Researcher: A phenylalanine, with its flat, nonpolar ring, sits on a helix at the site of interest on our target, an archaeal HEPN domain-containing protein. The binder is a 63-residue minibinder.

The target sequence is MRKELLWEDCIFNKSCLKTLPDKAKAKSLIDTAKGRIDYSQRNVMDKTSANYIFENYYTSMLELLHAVVILNGFKVRNHICLGFYLRDVLTREDLFSLFDDCRSKRNSLVYSGKRMEFEVAKESVSKCKILIKELSKLI

The starting binder is GEFDFEELMEGQRADLNGDGREYDDKILAWMARMRRIREKLEAGEPLSPVDRQLYEVNREYFQ

Computed backbone of the complex, before any changes:
């Protein structure tokens, strides 16, 4: 049975670097994320705007996750290892599942150039909001 | 193929801007091969020619 990759593999292969905690960088990321969330909350979501609203929430979620790991003394260099942090360090398999789905949806949007189907975008925004709520508890 | 860690990390920085899915697959493959090499070294097993090449390119990651 092949053992799946873990957060420890990110440390081993330098996808994650140990650093001094950087409160100033974390604050900058948090402030930027909050500003984008406030902006996105004011927009009406419809079939034409849903993709952009999702991208904004996904970006804010990423900024918060980077802030969490930076406060804990890590510089994470890829989104795969950010997911491993949720699963292996925070022991939140549920959050990892949401994150991985949102990452996949974001990648498809970039490469295909197609708008997300409206109900898929709504669902993905909801997943980002759950992640944002949970990550905000750790700041 | 040849795997350069810094080239892969440059692709992941692009992914932070929303275009890195292909690099995710390459990063995962690279990480899995690095772990396999480490396990073989710890077990005293010989490395294949491909694993040896990857090890030599990435020697700094095997302390």

Modeller: Every structure and every effect on binding here is computed, not measured. Each mutation is made in the binder and compared with the reference, meaning the best design so far.

Researcher: What does M31T, in helix 2, do to binding strength?

Modeller: Predicted binding strength decreases. Neither the start nor the mutant has a reliable placement on the target, so no particular contact explains the loss. Threonine is shorter than methionine and branches next to the backbone, so it may cost both nonpolar reach and helix stability.

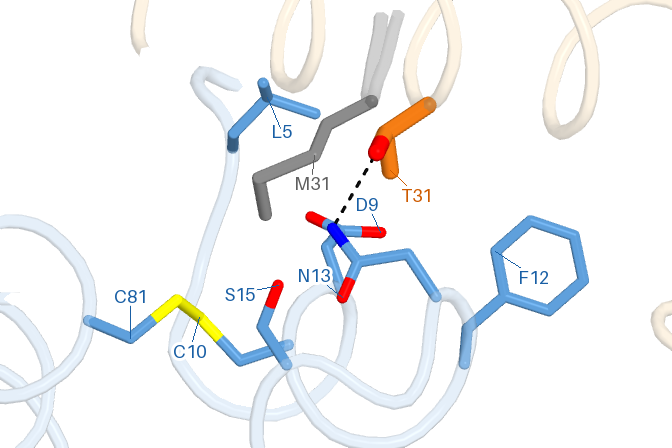
M31T with target residues including L5, D9 and C81, showing the old side chain in gray, the new one in orange and the target's residues in blue. Dashes in these pictures mark polar contacts in a single prediction; the text counts only contacts that most of the models share.

Researcher: Is binding preserved with L28K, in the same helix?

Modeller: No, it is predicted to be reduced. The binding mode is uncertain with either residue. Lysine puts a charge where leucine offers only hydrocarbon, which would be costly if this position needs to be buried, but that is an inference from chemistry.

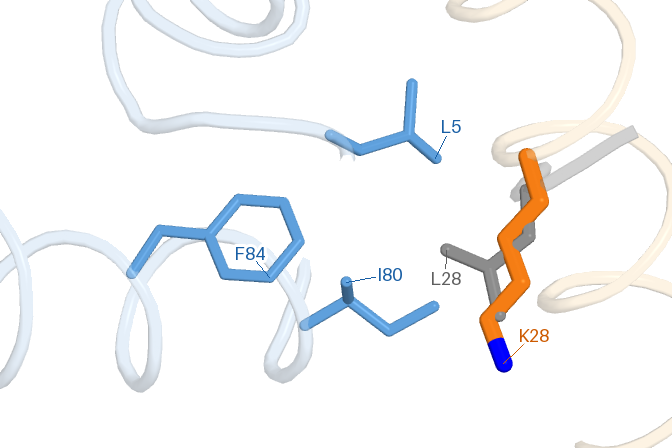
L28K with target residues L5, I80 and F84.

Researcher: Does Q12M, in helix 1, compromise recognition of the target?

Modeller: No, modelled recognition is essentially unaffected. Trading glutamine's polar amide for a nonpolar side chain of similar length leaves the binder's position unresolved, and the start remains the reference.

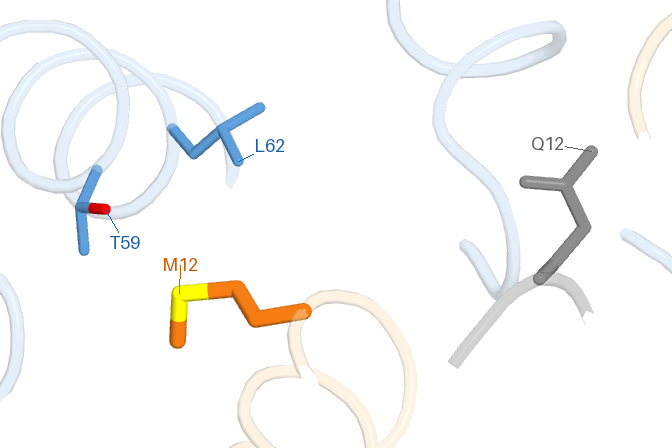
Q12M with target residues T59 and L62, the old binder laid onto the new pose.

Researcher: How does R35E, in helix 2, affect binding strength?

Modeller: Binding is predicted to weaken. The mutation turns a positive side chain into a negative one, which could be unwelcome near an acidic part of the target. Neither complex is defined well enough to confirm such a pairing.

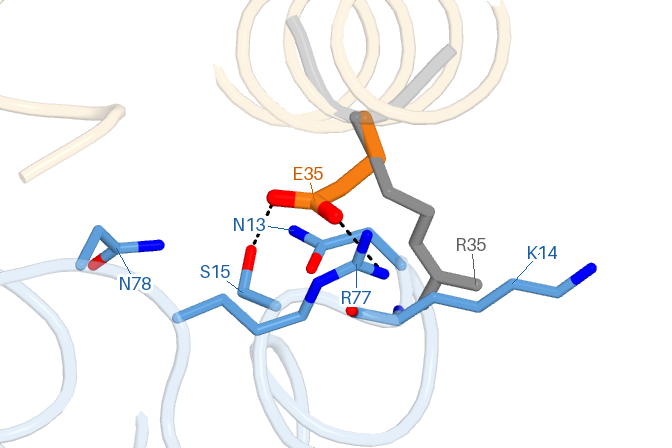
R35E with target residues including N13, K14 and R77, the old binder laid onto the new pose.

Researcher: Does binding hold up with Y61R, in helix 3?

Modeller: Yes, it is essentially preserved in the prediction. An aromatic ring gives way to a flexible, positively charged side chain, with no trustworthy contacts to compare before or after. The reference keeps its tyrosine.

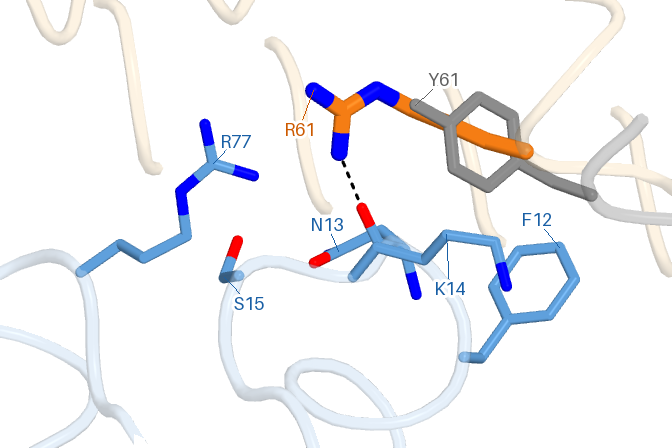
Y61R with target residues including F12, N13 and K14.

Researcher: Is recognition impaired by A32V, in helix 2?

Modeller: No, predicted recognition stays about the same. Valine is bulkier than alanine and usually less comfortable in a helix, yet it brings no clear cost or benefit here. How the binder docks stays uncertain.

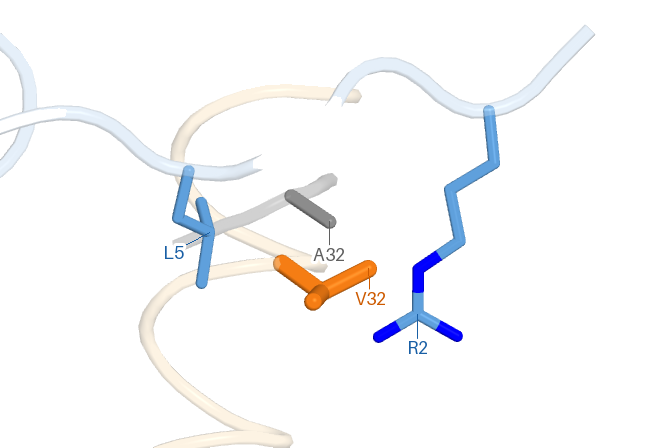
A32V with target residues R2 and L5.

Researcher: What is the impact of F62Y, in helix 3?

Modeller: Computed binding strength is about unchanged. The reference has no dependable pose, whereas in the mutant the binder's Y62 rests against target F12. Tyrosine keeps the aromatic ring and adds a hydroxyl, so packing against another ring is reasonable. A visible contact need not mean a better design, though, and the mutation is not carried forward.

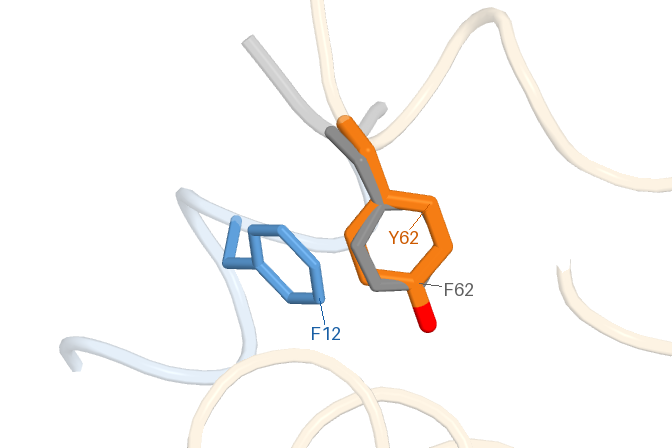
F62Y with target residue F12.

Researcher: Is binding retained with R21E, in the loop between helices 1 and 2?

Modeller: Yes, it is expected to be essentially retained. Neither version settles convincingly onto the target. The same charge reversal is unfavorable at binder position 35, which suggests that its effect depends on location more than on the binder's net charge.

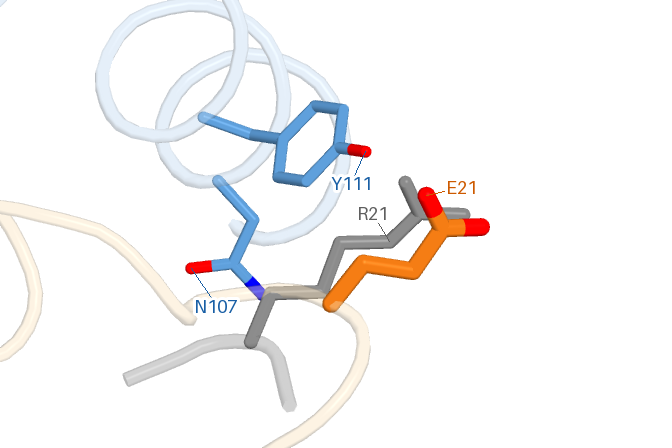
R21E with target residues N107 and Y111.

Researcher: Does R38W, in helix 2, compromise recognition?

Modeller: Yes, recognition is predicted to suffer. Tryptophan replaces a flexible, charged side chain with a large, rigid double ring. Either the bulk or the lost charge could be responsible, and with both poses in doubt the contacts cannot tell us which.

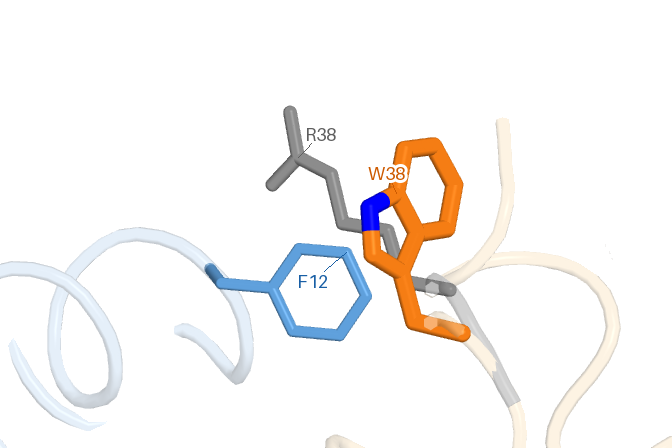
R38W with target residue F12.

Researcher: What happens to binding strength with M9Y, in helix 1?

Modeller: It stays about level in the prediction. Putting an aromatic ring in place of methionine's flexible chain leaves the docking as ambiguous as before. The starting design is still the reference.

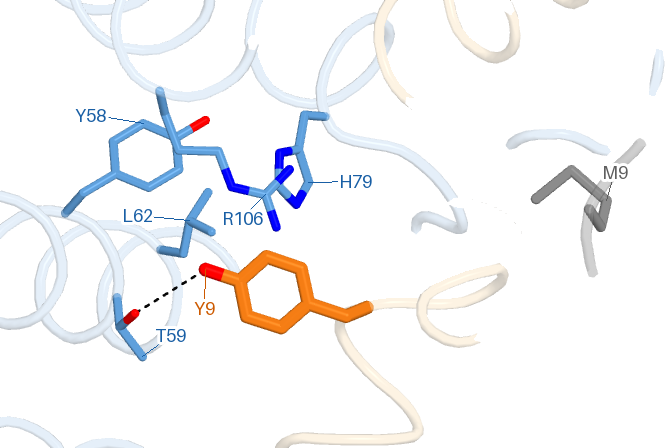
M9Y with target residues including Y58, H79 and R106, the old binder laid onto the new pose.

Researcher: Is binding preserved in the loop mutant R21D?

Modeller: Yes, modelled binding is essentially preserved, again without a firm placement for either version. Aspartate is a shorter acid than glutamate, and both fare about as well as arginine. I infer that the charge at binder position 21 matters little in this background.

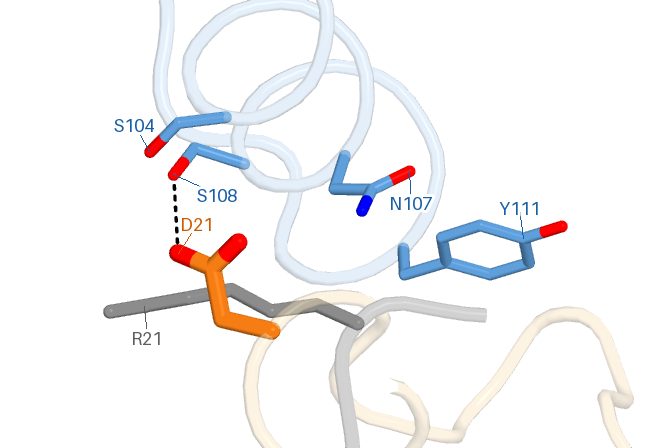
R21D with target residues S104, N107, S108 and Y111.

Researcher: Does R38K, in helix 2, impair recognition?

Modeller: No, predicted recognition improves, and this mutant becomes the reference. With arginine the binder has no reliable placement, while with lysine its K38 lies against target F12. Lysine keeps the positive charge but ends in a small amine, and its hydrocarbon stem can pack along an aromatic ring. Since tryptophan does worse than arginine here and lysine does better, a slim, flexible side chain may fit this spot best.

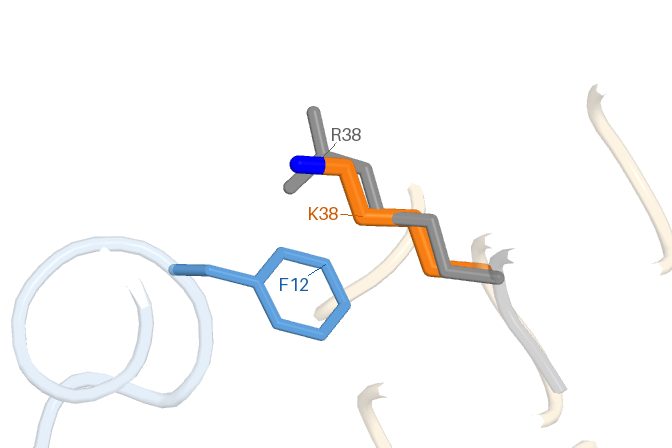
R38K with target residue F12.

Researcher: With K38 in place, how does D15A, in helix 1, change binding strength?

Modeller: Predicted binding strength increases greatly. The binder's D15 only grazes target Y111. In the mutant the pose shifts, and A15 makes a backbone hydrogen bond to target N78. Next door, binder L16 gains packing against target K14 and R77, along with a backbone hydrogen bond to R77. In exchange, binder M31 loses its packing against target D9, C10 and N13.

Alanine's methyl group cannot hydrogen bond, so the benefit is probably indirect. Removing a charged group that is costly to bury may let this stretch of backbone approach the target's loop, and alanine may also steady the helix. The reference now carries R38K and D15A.

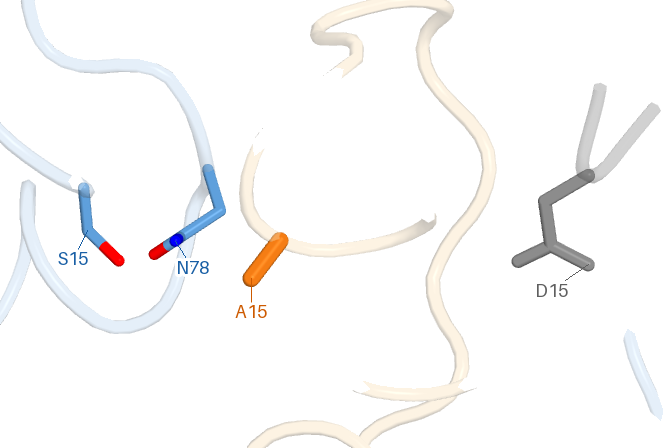
D15A with target residues S15 and N78, the old binder laid onto the new pose.

Researcher: Is binding maintained with D4S, in the loop near the binder's N terminus?

Modeller: Yes, computed binding is essentially maintained. Neither aspartate nor serine makes a lasting contact with the target, which plausibly explains why removing this charge matters so little. The reference stays as it is.

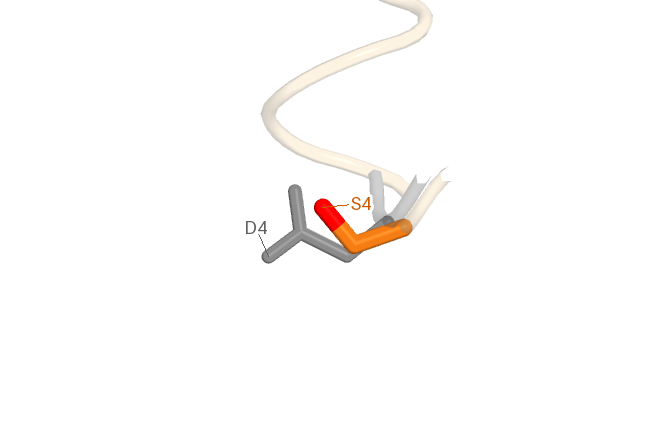
D4S, with no target residue close enough to be drawn.

Researcher: Does M34R, in helix 2, compromise recognition?

Modeller: Yes, predicted recognition is severely compromised. The binder's M34 only brushes target F12, yet with arginine there the whole binder loses its well-defined placement. That light contact alone does not explain so large a drop. Arginine may force a charge into a partly buried space or disturb the binder's own packing. The reference keeps methionine.

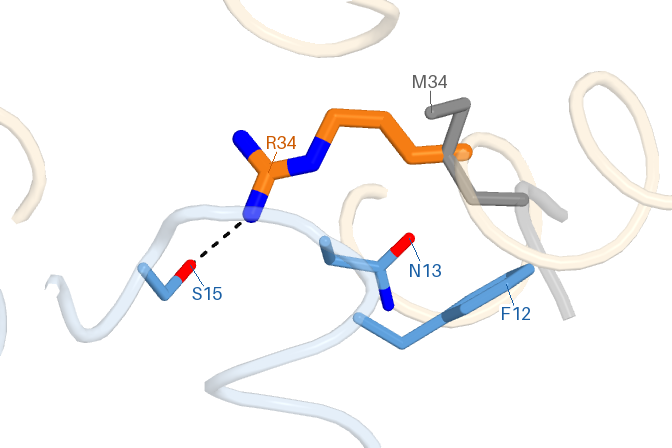
M34R with target residues F12, N13 and S15.

Researcher: What does E22L, in the loop before helix 2, do to binding strength?

Modeller: Predicted binding strength is about the same. The binder's E22 makes a backbone hydrogen bond to target Y111, and L22 keeps that bond while also packing against the tyrosine. A backbone bond can survive a change of side chain, and the added nonpolar contact brings no clear net gain, so the mutation is not adopted.

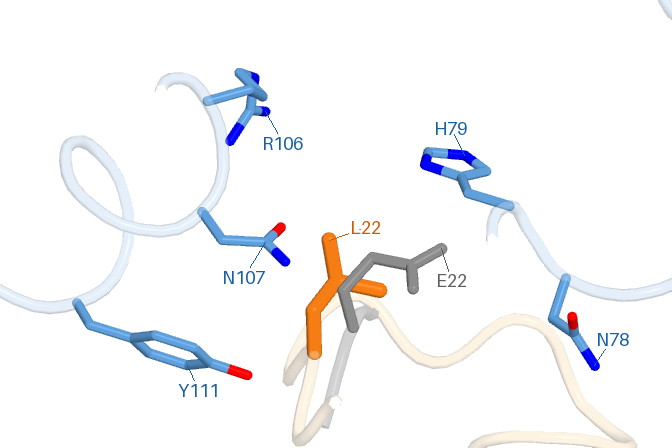
E22L with target residues including R106, N107 and Y111.

Researcher: Which design ranks best overall?

Modeller: The one combining R38K and D15A. Its predicted binding is far better than that of the start, and its interface is modelled with confidence.

Its sequence is GEFDFEELMEGQRAALNGDGREYDDKILAWMARMRRIKEKLEAGEPLSPVDRQLYEVNREYFQ

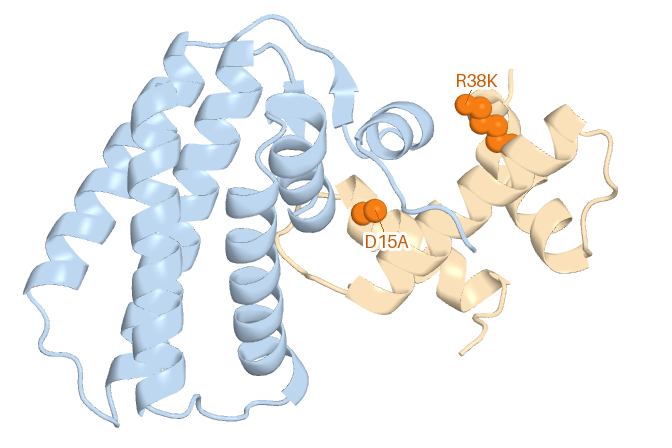
The whole final complex, with the target in pale blue, the binder in pale orange and the side chains changed by D15A and R38K as orange spheres.

Researcher: What does this target want from a binder?

Modeller: The predictions favor a largely nonpolar face on helix 2, flanked by complementary charges. Binder I27 and L28 cover target I80, binder W30 lies against target N13, and binder M31 meets target L5 and C81. At one end, the binder's acidic D24 forms a salt bridge with target R103 and a hydrogen bond to N107. At the other, its basic R35 pairs with target D9, packs against L5 and hydrogen bonds to the target backbone at K3 and E4. This arrangement may explain the losses with M31T, L28K and R35E, although those mutants belong to a background whose pose is uncertain.

Around target F12, the favored design places a slender lysine at binder position 38 and an aromatic ring at 62, with binder Y61 against target N13 and K14. Alanine is preferred over aspartate at binder position 15, where it and L16 make backbone hydrogen bonds to target N78 and R77. Binder residues 22 to 24 likewise hold target Y111 through backbone bonds. Several of these contacts are not probed by any mutation, so their individual worth is unknown.

The predictions argue against an acid at binder position 15 or 35, a positive charge at 28 and especially at 34, threonine at 31 and tryptophan at 38. They favor keeping 28, 31 and 34 nonpolar, 35 basic, 38 slim and 15 small.